# Shaping a nanobody against a DUF493 protein

The target, a DUF493 domain-containing protein from Bacteroidota: METDTTEERLTRLLENQQWPLRYMFKFIVPNRDGNVDKVNQLMPSNGKLSYKHTPNLQYVSITCVAQMHSAEEIVGITSRVVAIPGAMAL

The starting nanobody: QVQLAESGGGLVQPGGSLRLSCSASGGFSRFNLVGWYRQAPGKQRELVASILNLIDETTNYADSVKGRFTISRDNVEKRVYLEMNNLKPEDTAVYYCNAENLLGEYWGQGTQVTVSS

Here is the predicted structure of the unmutated complex.
């Protein structure tokens, strides 16, 4: 069993694919410090966004469906979001 | 813990056919990418075929197998298959089932395919 970073796994998932393809970004971020807005600003401009709070309201799940044109675009967005403290990519 | 198991390998003459099967404990629905890789002696492991299942399902094939091999998944997502037709000596290798999502990557132990007269 190999241990890889999220970026390495995402790159491998996408490296042999044909483009464009539809991709669903899914993130969980702490519901504080403007994190939802930070994530929104990083999403593709034509992405379709939706939100769901956890039952205790401490986190927000953010989903963005967009047509993407390269693995580099997807990896770049994901990397910037996971740099937000407490953020997770799903 | 996910365990992948391959079956269906064997010895076949050139021009013959084999169907490889891979099973996963808990099925394949949790994985975004499933596929088959192969490794011949002295060579690097290479992708043979894959199914990427995000919103849409897409398949990808190595150039060397296009038109001869078909990857498929059963209706209840319990098995992944590789149908190999018109086999050539160059297809001789250990074939590995692979499944991956963002949380982990899993490999089977491999099944030998030998194409020889």

The site on the target comprised helical residues Thr6, Arg9, Leu10 and Leu13, strand residues Leu21, Arg22, Tyr23, Met24 and Lys26, and loop residues Gln17, Met88, Ala89 and Leu90. Numbering runs sequentially along each chain, without an antibody scheme.

Every structure and binding outcome here was predicted by computer, and none was measured. Each variant carried replacements in the nanobody and was compared with the best design so far, the reference.

## 1. Ser50→Thr, Asn101→Arg, Leu102→Ile

This variant ranked worse than the starting design. It added a methyl group in CDR2, and a positive charge and altered branching in CDR3. Neither design could be placed reliably on the target, so contacts offered no explanation.

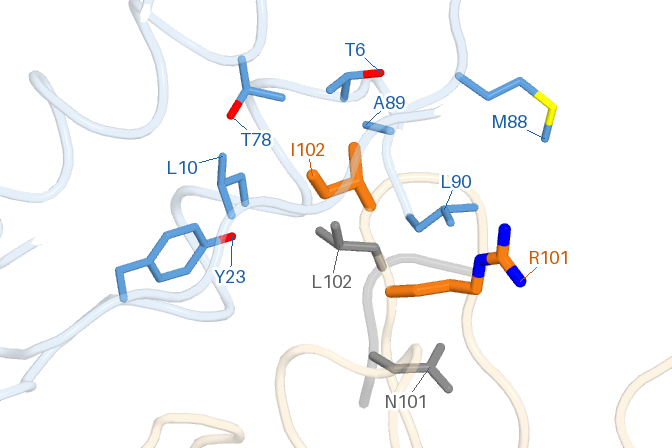
Leu102→Ile and Asn101→Arg with target Thr6, Leu10 and Leu90, showing old side chains in gray, new ones in orange and target residues in blue. These views use one predicted model apiece and draw its polar contacts as dashes; some don't hold up in repeat predictions, and the text doesn't count them.

## 2. Leu33→Phe, Ile55→Met

Predicted affinity decreased. With an aromatic ring in CDR1 and a more flexible side chain in CDR2, the nanobody's placement remained uncertain.

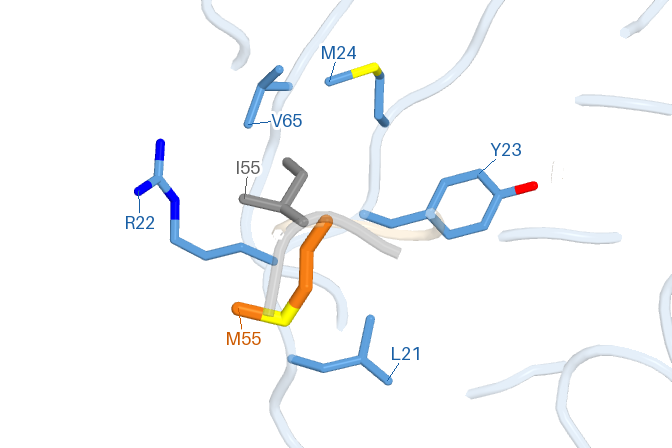
Ile55→Met with target Leu21, Arg22, Tyr23 and Met24.

## 3. Leu33→Ile, Leu102→Tyr, Tyr106→Trp

The variant was predicted to bind more weakly. Extra aromatic bulk in CDR3, alongside a conservative CDR1 replacement, gave no dependable complex to interpret.

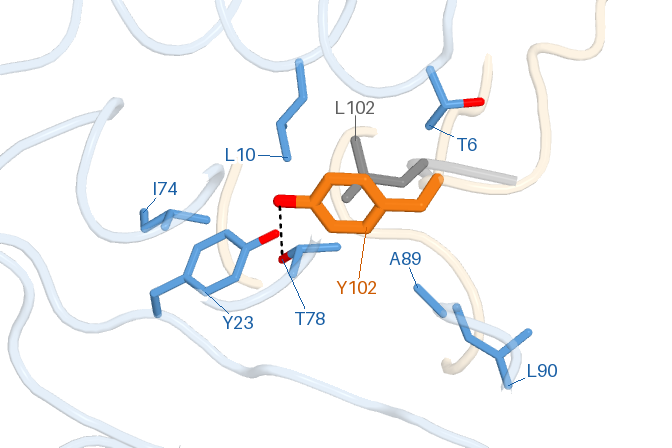
Leu102→Tyr with target Thr6, Leu10 and Tyr23, the old binder superimposed on the new pose.

## 4. Asn32→Asp, Asp56→Val, Gly104→Pro

This combination ranked worse, leaving the starting design as the reference. CDR1 gained a negative charge, CDR2 lost one and CDR3 received a rigid proline, but the binding geometry stayed unresolved.

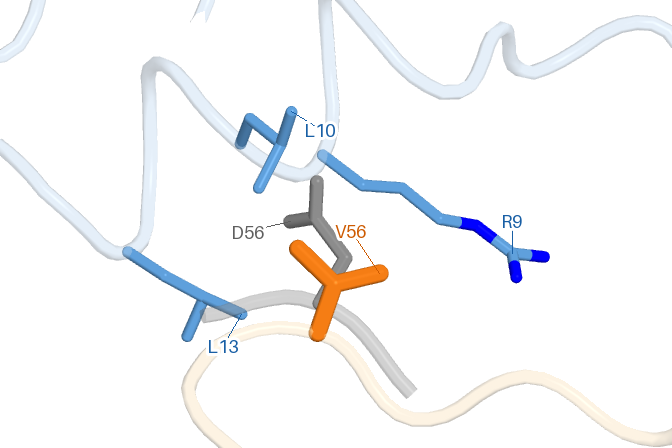
Asp56→Val with target Arg9, Leu10 and Leu13, the old binder superimposed on the new pose.

## 5. Leu52→Phe, Glu100→Phe, Gly104→Glu

Predicted affinity increased greatly, and this variant became the reference. A credible pose emerged, with Phe52 of CDR2 against target Leu13, Leu14 and Gln17. In CDR3, Phe100 lay against target Arg9, Arg12 and Leu13, while a backbone hydrogen bond joined Glu104 to target Arg9.

Aromatic rings can cover both leucines and the hydrocarbon stems of arginines, which may have suited this helix. No single replacement could be credited, however.

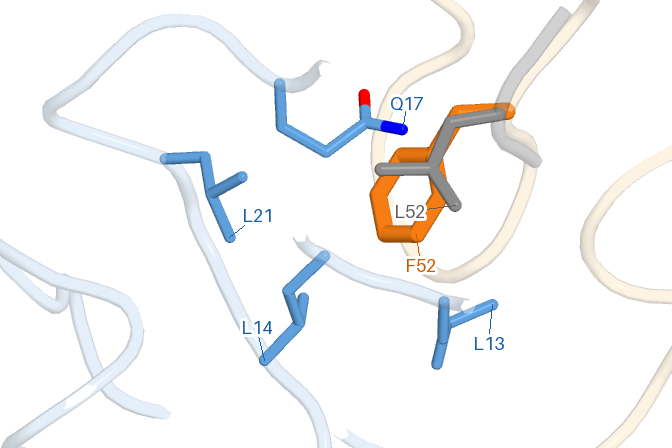
Leu52→Phe with target Leu13, Leu14, Gln17 and Leu21.

## 6. Phe52→Asn, Leu54→Tyr, Asp56→Gln

This CDR2 variant was predicted to bind more tightly and became the reference. The pose shifted, and Asn52 only grazed target Leu13. Leu54 had rested on target Tyr23 and Met24, whereas Tyr54 met Leu13, Tyr23 and Leu90, hydrogen-bonded to the Leu90 backbone, and paired its main chain with that of Met24. Position 56 traded a salt bridge to target Arg22 for a hydrogen bond between their backbones.

Binder Asn32 also engaged target Met24 and Leu90, and Ile55 reached target Gln17, while binder Leu33, Tyr37 and Leu47 lost contacts. Pairing along the target's strand plausibly outweighed those losses.

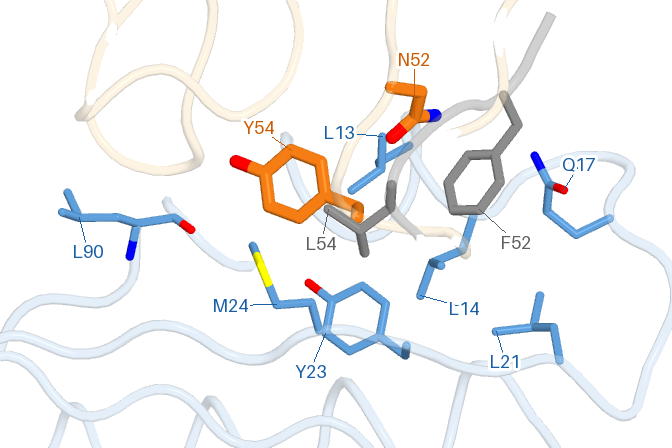
Leu54→Tyr and Phe52→Asn with target Leu13, Tyr23, Met24 and Leu90.

## 7. Asn53→Glu, Ile55→Leu

The variant ranked better, and both CDR2 replacements were carried forward. Their own contacts did not explain it: position 53 still brushed target Met24, and position 55 still lay against Gln17 and Leu21. The benefit may have been indirect, since binder Gln56 now leaned on target Arg22 and binder Asn101 gained a backbone hydrogen bond to target Arg9.

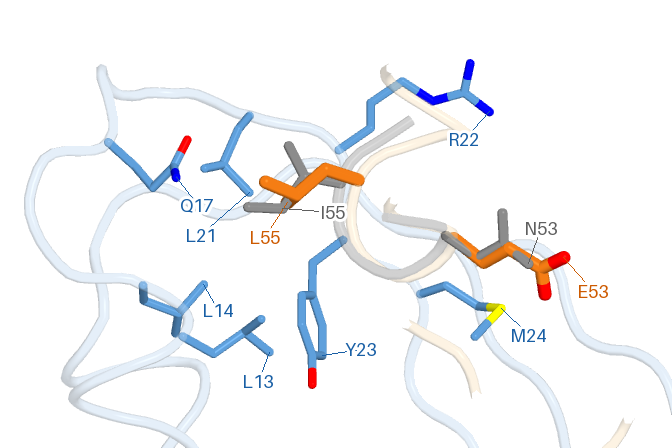
Ile55→Leu and Asn53→Glu with target Gln17, Leu21 and Met24.

## 8. Tyr54→Leu, Gln56→Asp, Glu104→Gly

Restoring these three starting residues sharply decreased predicted affinity. Leu54 kept the backbone pairing with target Met24 but lacked tyrosine's contacts with Leu13 and Leu90. Asp56 recovered the salt bridge to target Arg22, and position 104 stayed peripheral. Binder Asn32 left target Met24, and Asn101 lost its bond to target Arg9, although Leu102 gained one. The salt bridge apparently could not compensate for the combined losses.

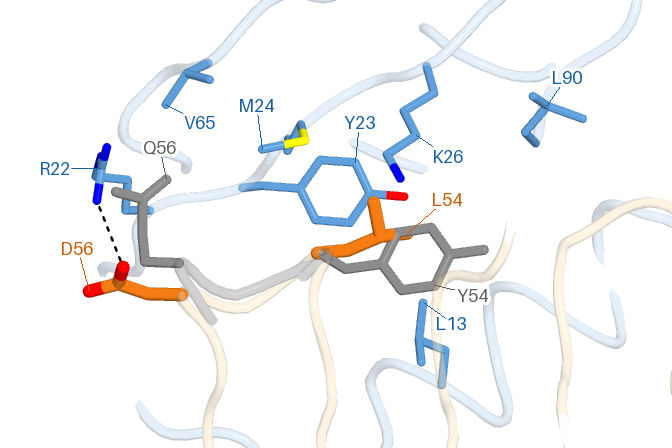
Tyr54→Leu and Gln56→Asp with target Leu13, Arg22, Tyr23, Met24 and Leu90.

## 9. Leu55→Lys, Phe100→Leu, Leu103→Phe

This variant ranked far worse. In a shifted pose, position 55 moved from target Gln17 and Leu21 to Tyr23 and the Met24 backbone. Leu100 touched target Arg12 as well as Arg9, and position 103 exchanged target Met88 and Leu90 for a backbone hydrogen bond to Arg9. Binder Tyr54 lost its strand pairing, and Asn32 lost both partners. A charge at the formerly nonpolar position 55 may have helped displace CDR2.

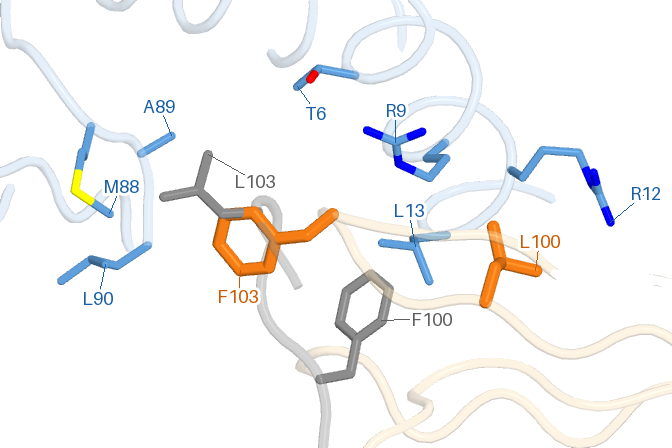
Leu103→Phe and Phe100→Leu with target Arg9, Arg12, Met88 and Leu90.

## 10. Gln56→Ile, Leu103→Phe

The nanobody was predicted to bind much more weakly. Locally, little seemed amiss: Ile56 stayed against target Arg22, adding a backbone bond to it and a contact with Val65, and Phe103 retained target Met88 and Leu90. Binder Glu105 even gained a salt bridge to target Arg12. Yet Asn32 lost target Met24 and Leu90, and Leu55 lost target Gln17, suggesting that the new side chains fitted at the expense of other contacts.

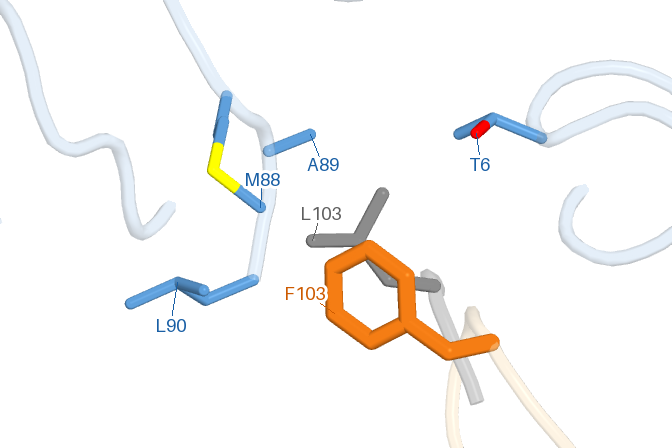
Leu103→Phe with target Thr6, Met88, Ala89 and Leu90.

## 11. Leu33→Asn, Phe100→Leu, Leu102→Val

Predicted affinity decreased steeply. Asn33 and Leu100 both settled against target Leu13, with Leu100 retaining Arg9. Leu102 had nestled among target Thr6, Arg9, Leu10, Ala89 and Leu90; the shorter valine no longer lay against Arg9, though it made backbone hydrogen bonds to Thr6 and Arg9. The cost may have come partly from hydrogen bonds lost elsewhere, from Asn32 to target Leu90 and from Asn101 to target Arg9.

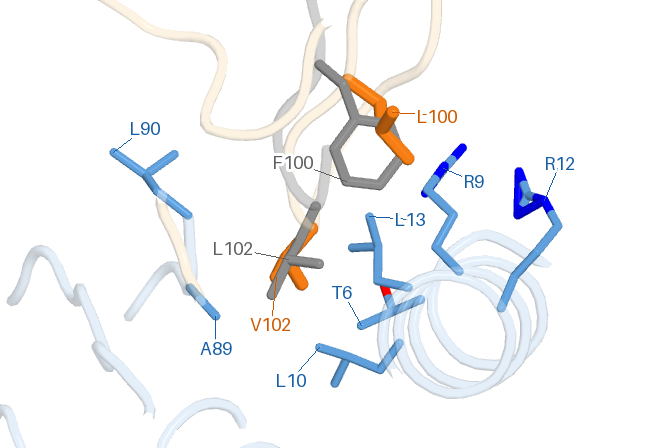
Leu102→Val and Phe100→Leu with target Thr6, Arg9, Leu10 and Leu13.

## 12. Tyr54→Met, Asn101→Trp

This pair ranked far worse, and the nanobody could no longer be placed with confidence. Methionine lacked the ring and hydroxyl of Tyr54, while tryptophan added bulk where Asn101 had met target Arg9 and Leu90. Either could have disrupted the fit.

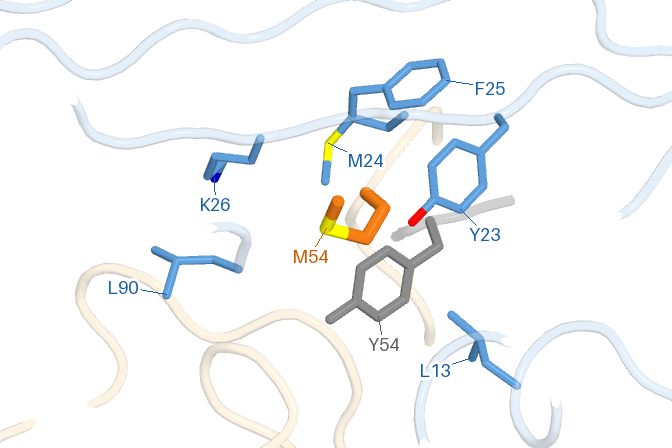
Tyr54→Met with target Leu13, Tyr23, Met24 and Leu90, the variant superimposed on the earlier design's pose.

## 13. Tyr54→Leu, Gln56→Gly, Leu103→Ile

The variant was predicted to bind far more weakly. The replaced residues had together touched the target's helix, strand and terminal loop. Losing the ring and loosening CDR2 with glycine may have mattered, but the new pose was too uncertain to tell.

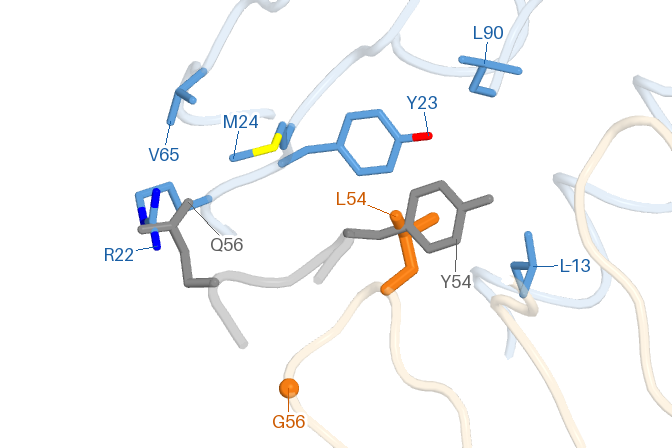
Tyr54→Leu and Gln56→Gly with target Arg22, Tyr23, Met24 and Leu90.

## 14. Tyr54→Ala, Gln56→Pro, Glu104→Leu

A large decrease in predicted affinity followed. The nanobody adopted a different pose, with Ala54 against target Leu21 and neither Pro56 nor Leu104 in sustained contact. Alanine was probably too small to span tyrosine's partners, and proline, lacking an amide hydrogen, may have hindered strand pairing near target Arg22.

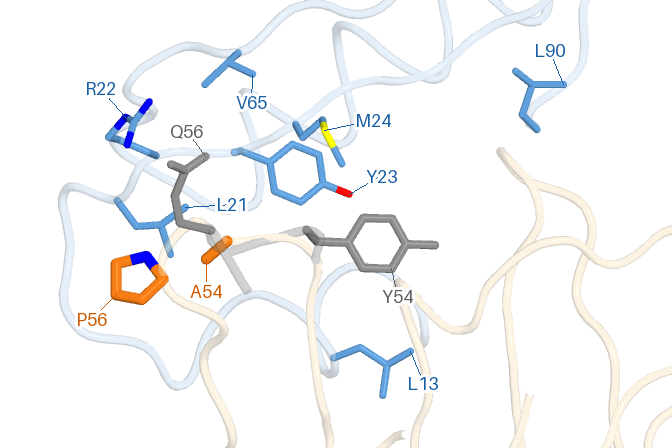
Tyr54→Ala and Gln56→Pro with target Leu21, Arg22, Tyr23 and Met24.

## 15. Tyr54→Gln, Phe100→Leu, Glu105→Asp

This variant ranked much worse. Gln54 preserved the hydrogen bonds to the target's Met24 and Leu90 backbones and added one to Tyr23, but gave up nonpolar contact with Leu13 and Leu90. Leu100 fell away from target Arg9, which position 105 still only skimmed. Binder Asn32 lost target Met24, and Asn101 lost its bond to target Arg9. Hydrogen bonding seemed a poor substitute for aromatic surface, although two rings had been removed together.

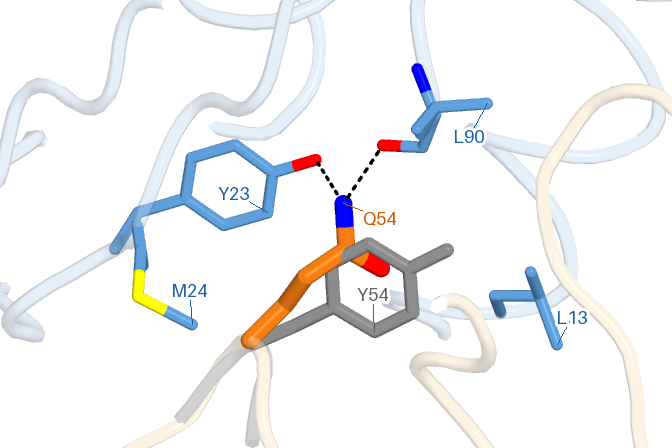
Tyr54→Gln with target Leu13, Tyr23, Met24 and Leu90.

## 16. Asn32→Tyr, Leu33→Val, Leu55→Gln

Predicted affinity decreased greatly. The pose shifted, and Tyr32 lay against target Leu13 and Leu90 without asparagine's hydrogen bond or Met24 contact, while position 33 remained marginal. Like lysine earlier, Gln55 left target Gln17 and Leu21 for Tyr23 and the Met24 backbone. Binder Tyr54 again lost its strand pairing, hinting that polar residues at 55 drew CDR2 out of register.

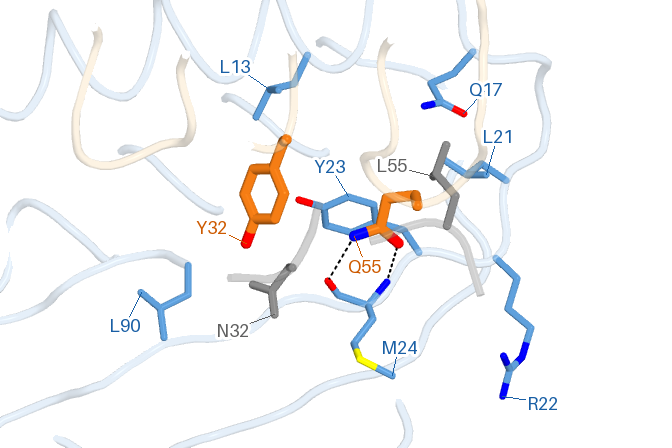
Leu55→Gln and Asn32→Tyr with target Gln17, Leu21, Tyr23, Met24 and Leu90.

## What this target wanted from a binder

The best design was variant 7, which ranked far better than the start and had a confidently predicted interface. It carried Leu52→Asn, Asn53→Glu, Leu54→Tyr, Ile55→Leu, Asp56→Gln, Glu100→Phe and Gly104→Glu.

Its sequence: QVQLAESGGGLVQPGGSLRLSCSASGGFSRFNLVGWYRQAPGKQRELVASINEYLQETTNYADSVKGRFTISRDNVEKRVYLEMNNLKPEDTAVYYCNAFNLLEEYWGQGTQVTVSS

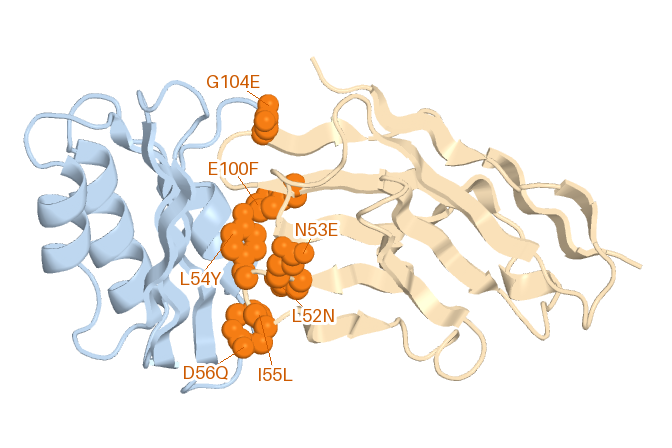
The whole final complex, with the target pale blue, the binder pale orange and side chains that differ from the start as orange spheres.

Replacements always came in groups, so preferences at single positions remained inferences. In CDR2, the predictions favored tyrosine at 54, bridging target Leu13, Tyr23 and Leu90 while pairing with the Met24 backbone. Beside it, they favored nonpolar leucine at 55 against target Gln17 and Leu21, and neutral glutamine at 56 against Arg22.

In CDR3, they favored aromatic Phe100 over target Arg9, Leu102 between the target's helix and terminal loop, and Leu103 against target Met88 and Leu90. Small, polar asparagines at binder positions 32 and 101 completed the interface with hydrogen bonds to target Leu90 and Arg9, respectively.

The predictions disfavored variants that removed the rings at 54 or 100, put polar side chains at 55, shortened 102, or brought bulky aromatics to 32, 101 or 103. A new salt bridge to a target arginine did not rescue variants that disturbed this fit.